Client: The target is a GyrI-like small molecule binding domain-containing protein from Bacillota: MKKKKPSLDLTKARLAEFTEGLCVQMMHMGPYDTEAVTVKAIDDFAAANGYVNAISEVSPDGTIRRHHEIYLNDPRRVAPEKMKTVVRHPIRK

The starting design is an 84-residue minibinder: GSYLDEPYPRIIDIDRVIALYLEDDDDIIVFLAEYGDGGTYYFHASPDNFPDDVRIENNELIVEYDGVTFIIDLDNPGEFKIVQ

In silico complex, binder last:
Amino acid sequence: MKKKKPSLDLTKARLAEFTEGLCVQMMHMGPYDTEAVTVKAIDDFAAANGYVNAISEVSPDGTIRRHHEIYLNDPRRVAPEKMKTVVRHPIRK
Amino acid sequence: GSYLDEPYPRIIDIDRVIALYLEDDDDIIVFLAEYGDGGTYYFHASPDNFPDDVRIENNELIVEYDGVTFIIDLDNPGEFKIVQ
């Protein structure tokens, strides 16, 4: 059981700036356990259009290209079936 | 135009991203700012550490989280400020 910790160590705060580049994305409506359908849809779409999945590849600026999820509403305040999440994968030619 | 809530696949080219990280006991706060052509702005965050507010004012990205305010000058993001 994880104990609640009141302190936020602001000395560890850091900022990264990068160019994300070409991606494929789609908004997913619903809980996380149905996201596999959306992930498959964006990956299939990218492949059908001649793109390669670029997850874990390193950009010219040294950043690692990653899967991203963009939460369009607060998951602590909405029912799972009403969550809106953008699923995004980096791609390249 | 805004394409974040499109329920179908789309290819996009995302220019500038600014991400703010805060690590404590393996908790990570990720705040991403997408700055597109024409100044369009979007963000996303960790579901466990969702911010209370995210906005742009006077070319500064302002993130409010748990009583702390982070202020990032979009012209000089490496020199961000923490208030409170």
């Amino acid at each position: 059981m994880k104990k609640k910790k009141p302190s936020l160590d602001l000395t560890k705060a850091r900022l990264a700036e990068f160019t994300e580049g070409l991606c494929v994305q789609m908004m997913h409506m619903g809980p996380y356990d149905t996201e596999a359908v959306t992930v498959k849809a964006i990956d299939d779409f990218a492949a059908a259009n001649g793109y390669v999945n670029a997850i874990s590849e390193v950009s010219p600026d040294g950043t690692i290209r990653r899967h991203h999820e963009i939460y369009l509403n607060d998951p602590r305040r909405v029912a799972p079936e009403k969550m809106k999440t953008v699923v995004r994968h980096p791609i390249r030619k | 135009g805004s394409y974040l809530d499109e329920p179908y696949p789309r290819i996009i080219d995302i220019d500038r991203v600014i991400a703010l990280y805060l690590e404590d006991d393996d908790d990570i706060i990720v705040f991403l700012a997408e700055y597109g052509d024409g100044g369009t702005y979007y963000f996303h965050a960790s579901p466990d550490n969702f911010p209370d507010d995210v906005r742009i004012e006077n070319n500064e990205l302002i993130v409010e989280y748990d009583g702390v305010t982070f202020i990032i000058d979009l012209d000089n993001p490496g020199e961000f400020k923490i208030v409170q």

Where do they meet?

Consultant: The binder's long first strand makes backbone hydrogen bonds along the target, from Arg14 to Gln25. Binder Pro9 and Ile11 cover a hydrophobic patch around target Phe45, while binder Phe50 lies against target Tyr71 and the following loop. All structures and outcomes here are computed, not measured, and real binding may differ.

Client: Judge the binder variant Asp13→Pro + Ile18→Phe: does predicted binding drop?

Consultant: No, it holds steady. In the first strand, Pro13 rests on target Leu22, which the aspartate only grazes, and position 18 trades target Leu15 for Glu17. The parent sequence, meaning the best design so far, stays unchanged.

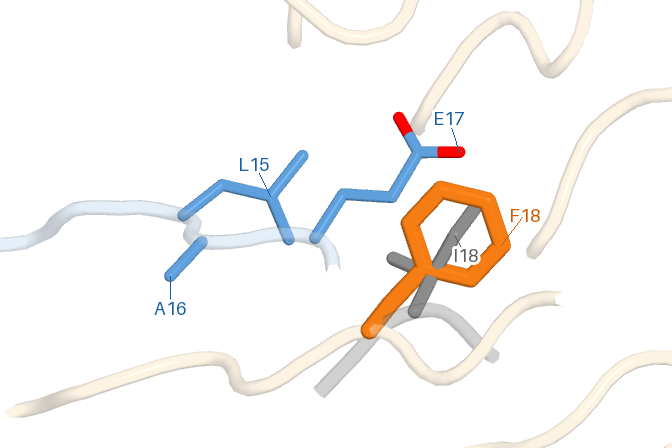
Ile18→Phe beside target Leu15, Ala16 and Glu17, with the old side chain gray, the new one orange and target residues blue. The close-ups each come from a single predicted structure, whose polar contacts are dashed; the discussion ignores those that don't recur across predictions.

Client: Does Asp13→Thr + Glu34→Tyr weaken or strengthen the modelled association?

Consultant: It does neither, so the parent stays. Thr13 meets target Gly21, while the second strand's Tyr34 gives up the glutamate's salt bridge to target Arg88. That charge pair may be dispensable.

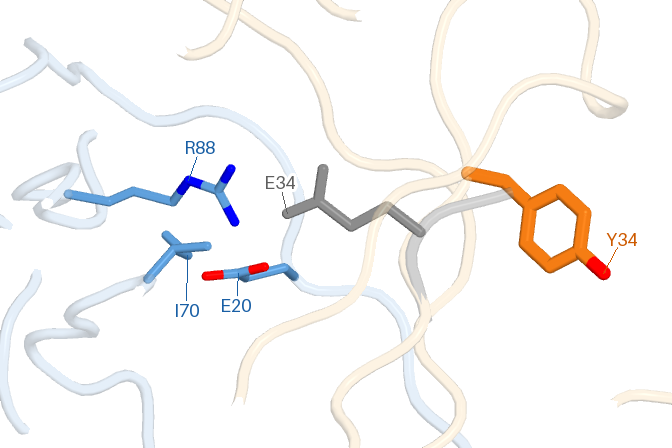
Glu34→Tyr with target Glu20, Ile70 and Arg88.

Client: Is the effect of Glu6→Phe + Phe43→Ala on predicted affinity positive, negative, or null?

Consultant: Positive, and this becomes the parent sequence. Loop position 6 keeps its backbone bond to target Met27. In the third strand, Ala43 settles against target Ile70, which the phenylalanine hardly reaches. A smaller side chain may allow a closer fit, but neither mutation is tested alone.

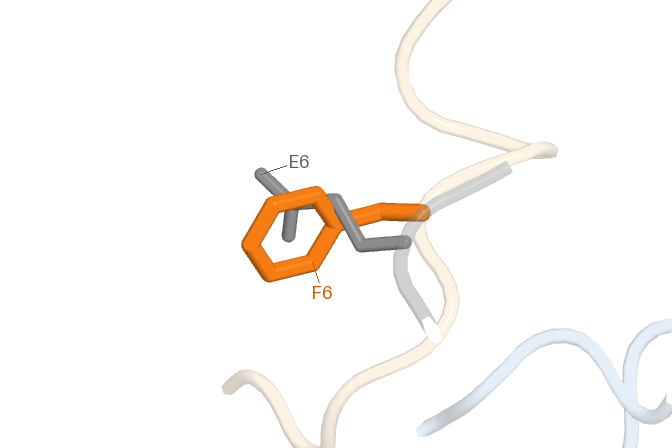
Glu6→Phe, with no target residue near enough to draw.

Client: Describe the change in predicted affinity from Pro7→Phe + Asp13→Leu + Phe50→Tyr.

Consultant: It holds steady, and the parent is retained. Loop residue Phe7 reaches target Met27 and Met29, Leu13 adds target Gly21, and Tyr50 hydrogen-bonds to the backbone of target Tyr71. These extra contacts bring no clear benefit.

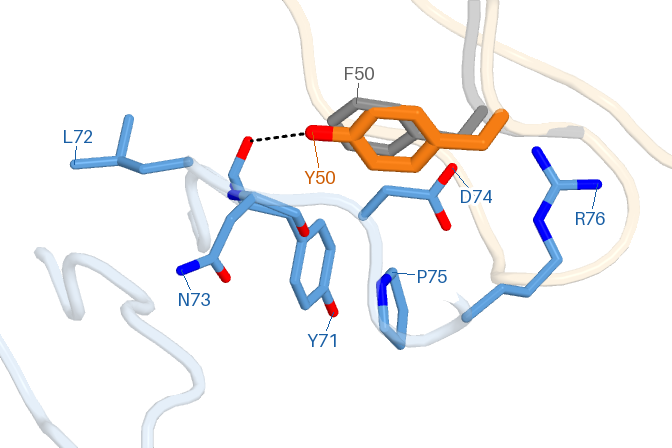
Phe50→Tyr beside the target stretch from Tyr71 to Arg76.

Client: Suppose someone swaps in Leu20→Phe + Ala45→Val. Is that an upgrade for predicted binding?

Consultant: No, a downgrade, so the pair is dropped. First-strand Phe20 sits against target Ala13 and Leu15, where leucine makes only glancing contact. Third-strand Val45 brushes target Glu69 and Tyr71, whereas alanine has no steady partner. The branched valine may fit poorly, but the contacts don't explain the loss.

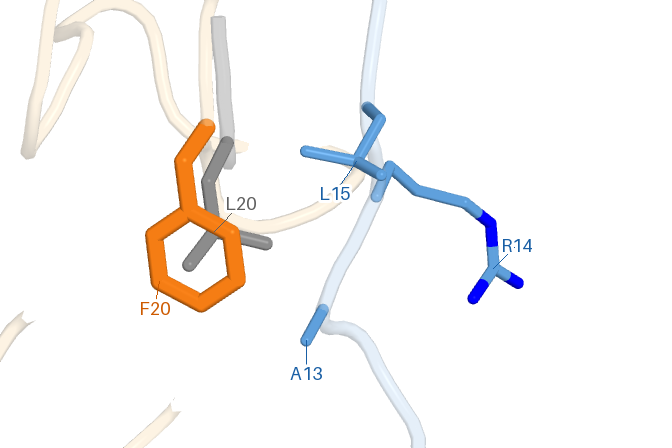
Leu20→Phe with target Ala13, Arg14 and Leu15.

Client: Is predicted binding preserved, improved, or reduced following Asp24→Lys + Asp66→Asn + Pro77→Asn?

Consultant: Preserved, with no change of parent. Lys24, ending the first strand, keeps target Leu8 and adds Ser7. In the binder's loops, Asn66 still only skims target Leu8, and Asn77 gains a hydrogen bond to target Glu17.

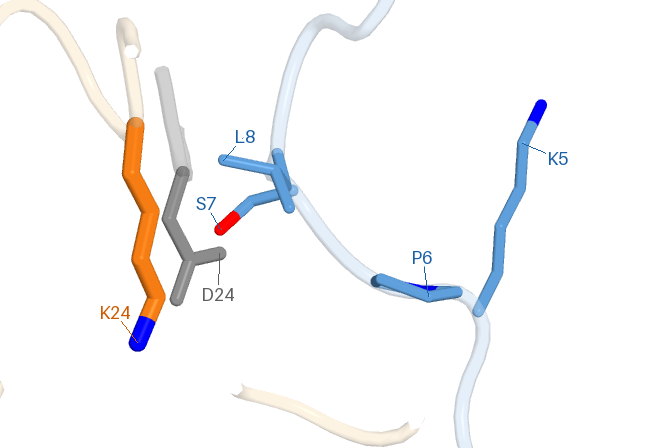
Asp24→Lys with target Lys5, Pro6, Ser7 and Leu8.

Client: Judge Phe6→Ser + Leu32→Glu + Asn49→Tyr: does predicted binding drop?

Consultant: No, it climbs, and all three carry forward. Ser6 keeps the backbone bond to target Met27, which evidently needs no aromatic ring. Second-strand Glu32 just reaches target Phe18, and loop residue Tyr49 loses a hydrogen bond to target Lys5. Elsewhere, binder Asp24 and Asp25 engage target Ser7, the latter backbone to backbone. Longer strand pairing may help, though no single mutation can take credit.

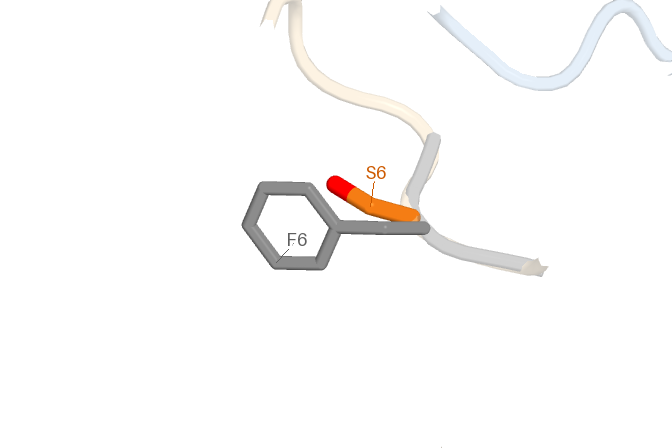
Phe6→Ser, with no target residue close enough to show.

Client: Does Asp13→Asn + Leu20→Phe + Gly78→Ser weaken or strengthen the modelled association?

Consultant: It strengthens it, giving a new parent sequence. Asn13 stays on target Leu22, and loop position 78 still grazes target Leu15. Phe20 covers target Ala13 as well as Leu15, plausibly burying more nonpolar surface. That casts suspicion on Val45 in the earlier Phe20 variant, although the backgrounds differ.

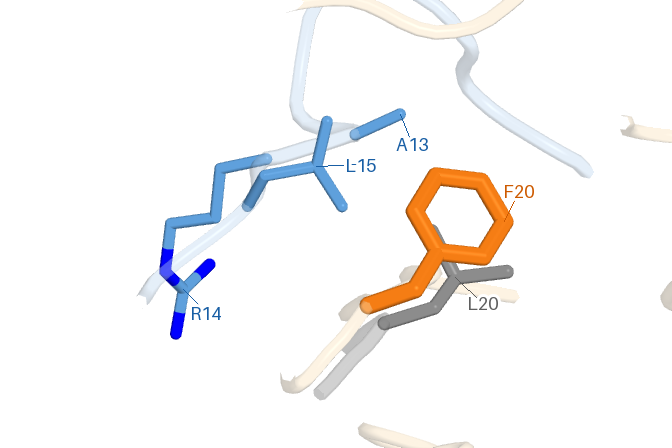
Leu20→Phe beside target Ala13, Arg14 and Leu15.

Client: Is the effect of Glu23→Asp + Glu32→Pro + Ala45→Gly on computed affinity positive, negative, or null?

Consultant: Strongly negative, so the parent stands. First-strand Glu23 has a salt bridge to target Lys12 and a backbone bond to target Asp9; the shorter aspartate has neither. Pro32 exchanges a hydrogen bond to target His68 for contact with target Ile70 through Leu72, and position 45 remains without a partner. Proline and glycine may also destabilize their strands.

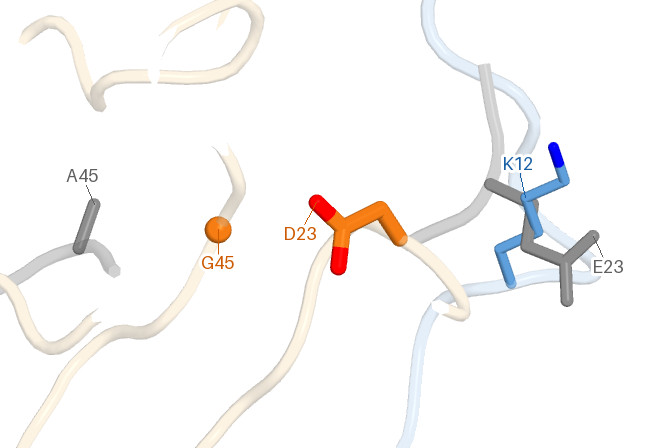
Glu23→Asp + Ala45→Gly with target Lys12, the old binder laid onto the new pose.

Client: Describe the change in predicted affinity from Pro9→Gly + Phe20→Glu + Tyr49→Phe.

Consultant: It falls sharply, and the variant is discarded. The binder cannot be placed reliably, so its new contacts are unknown. In the parent, loop residue Pro9 lies on target Met26 and Phe45, Phe20 covers target Ala13 and Leu15, and Tyr49 skims target Tyr71. Stripping one hydrophobic contact and putting a charge into another could explain the fall.

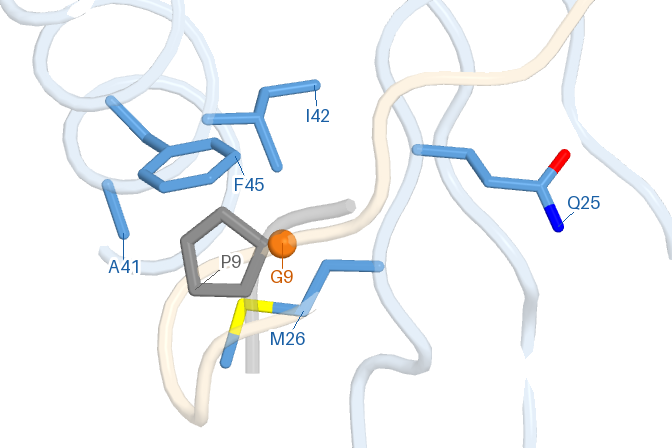
Pro9→Gly with target Gln25, Met26, Ala41, Ile42 and Phe45.

Client: Would swapping in Val30→Leu + Tyr41→Gly be an upgrade for predicted binding?

Consultant: No, a downgrade, and neither is kept. Neither original residue has a steady target contact, and second-strand Leu30 merely brushes target Leu8. Yet binder Leu22 loses target Leu8, and binder Glu23 its backbone bond to target Asp9, suggesting an indirect effect through the binder's fold.

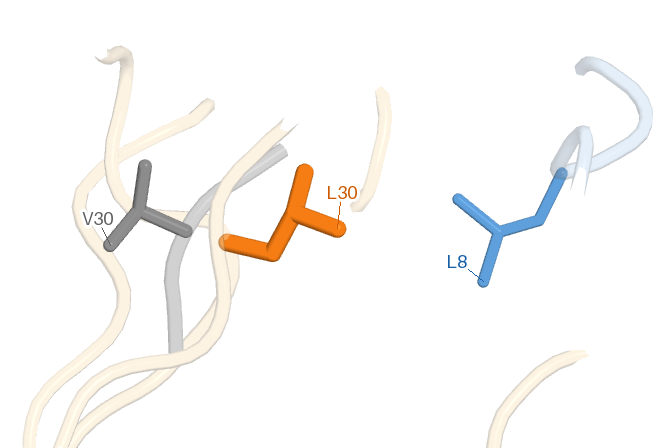
Val30→Leu beside target Leu8.

Client: Is predicted binding preserved, improved, or reduced following His44→Pro + Glu60→Gln?

Consultant: Greatly reduced, so the parent remains. Third-strand His44 leans on target Ile70, whereas Pro44 makes a backbone bond to target Tyr71. Fifth-strand position 60 has no steady target contact either way. Binder Glu23 again loses target Asp9; perhaps proline distorts the sheet.

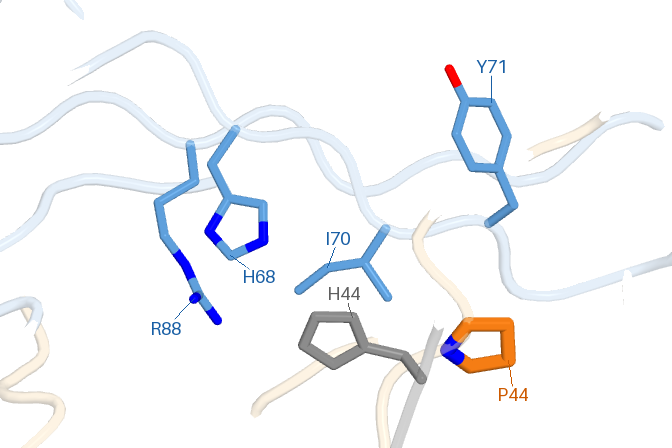
His44→Pro with target His68, Ile70, Tyr71 and Arg88.

Client: Judge Asn13→Asp + Ile14→Pro + Ile18→Leu: does predicted binding drop?

Consultant: Yes, steeply, and the parent is kept. Asp13 retains target Leu22 and Leu18 adds target Leu15, but Pro14 loses isoleucine's backbone bonds to target Glu20 and Gly21 and its close fit against target Arg88. Proline has no amide hydrogen to donate to strand pairing, making it the likeliest cause.

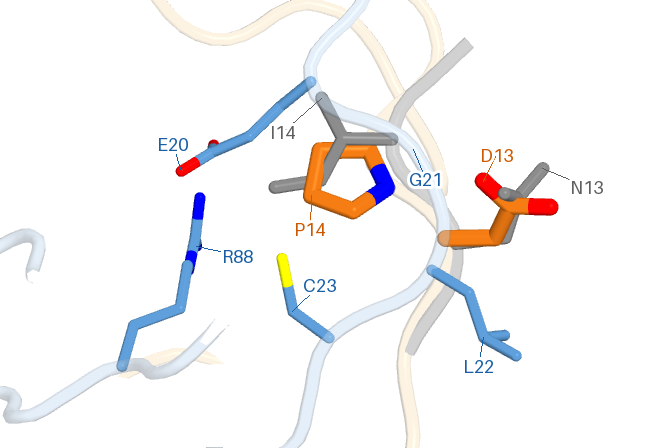
Ile14→Pro + Asn13→Asp with target Glu20 through Cys23 and Arg88.

Client: Does Glu23→Pro + Asp25→Asn + His44→Thr weaken or strengthen the modelled association?

Consultant: It weakens it greatly, and nothing carries forward. Pro23 touches target Arg14 but gives up target Asp9 and Lys12, while loop residue Asn25 loses the backbone bond to target Ser7. Thr44 still meets target Ile70, so the damage probably comes from this end of the first strand coming loose.

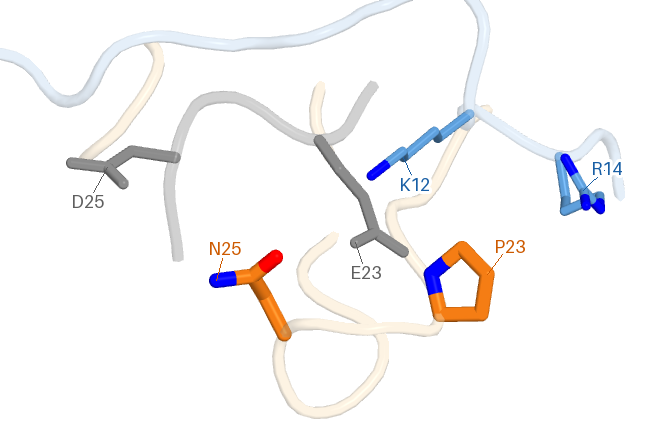
Glu23→Pro + Asp25→Asn with target Lys12 and Arg14, the old binder laid onto the new pose.

Client: Is the effect of Leu4→Met + Val17→Asn + Pro77→Tyr on expected affinity positive, negative, or null?

Consultant: Negative, leaving the parent in place. Loop position 4 shifts from target Leu72 to Ile70, Asn17 adds hydrogen bonds to target Glu20, and Tyr77 engages target Leu15 and Glu17. However, binder Ile14 and Glu23 lose backbone bonds to target Glu20 and Asp9, respectively. New side-chain contacts may not repay lost pairing.

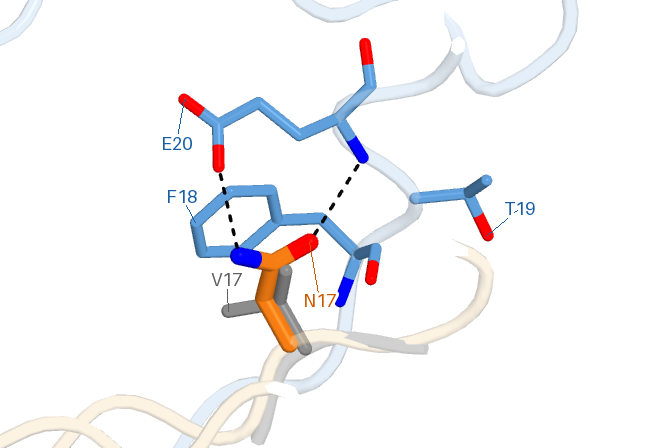
Val17→Asn with target Phe18, Thr19 and Glu20.

Client: Describe the change in predicted affinity from Leu4→Val + Ile14→Asn + Ala19→Pro.

Consultant: It falls a long way, so the variant is set aside. The shorter Val4 hardly reaches target Leu72. Asn14 keeps its backbone bonds but trades packing against target Glu20 and Arg88 for a hydrogen bond to that glutamate. Pro19 still pairs with target Ala16, yet binder Asp24 and Asp25 release target Ser7. Lost packing and a strained strand may both contribute.

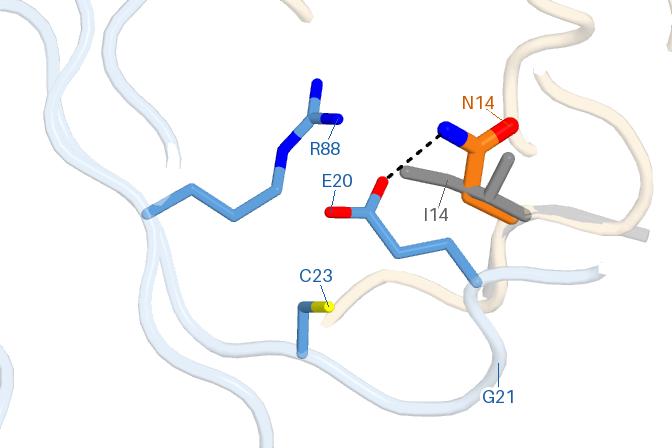
Ile14→Asn with target Glu20, Gly21, Cys23 and Arg88.

Client: Which design comes out best overall?

Consultant: The one carrying Glu6→Ser + Asp13→Asn + Leu20→Phe + Leu32→Glu + Phe43→Ala + Asn49→Tyr + Gly78→Ser. It is predicted to be far better than the start, with a confidently modelled interface: GSYLDSPYPRIINIDRVIAFYLEDDDDIIVFEAEYGDGGTYYAHASPDYFPDDVRIENNELIVEYDGVTFIIDLDNPSEFKIVQ

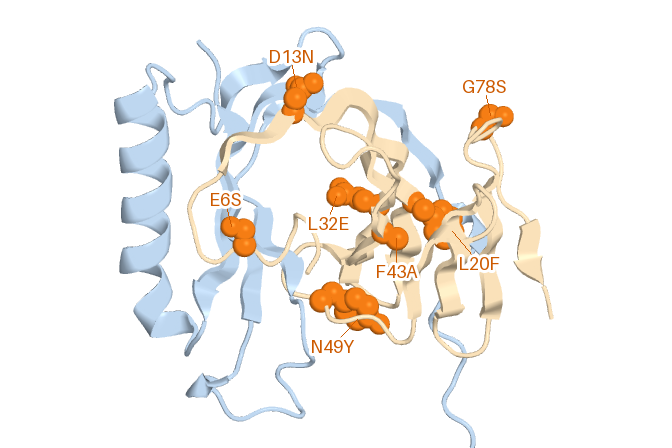
The final complex, with the target pale blue, the binder pale orange and side chains that differ from the start as orange spheres.

Client: What does this target want from a binder?

Consultant: The predictions favor extended backbone pairing, from binder Ser6 on target Met27 to binder Asp25 on target Ser7. Along it, they favor hydrophobic side chains: Pro9 and Ile11 around target Phe45, Ile14 against target Glu20 and Arg88, and Phe20 over target Ala13 and Leu15. They also favor a glutamate at 23, long enough to reach target Lys12, and possibly a small residue at 43. Binder positions 6 and 13 tolerate varied side chains.

They disfavor prolines at binder strand positions 14, 19, 23, 32 and 44, polar replacements for the hydrophobic anchors, new glycines, and extra contacts gained at the expense of backbone pairing. Because every variant combines mutations, each of these preferences remains an inference.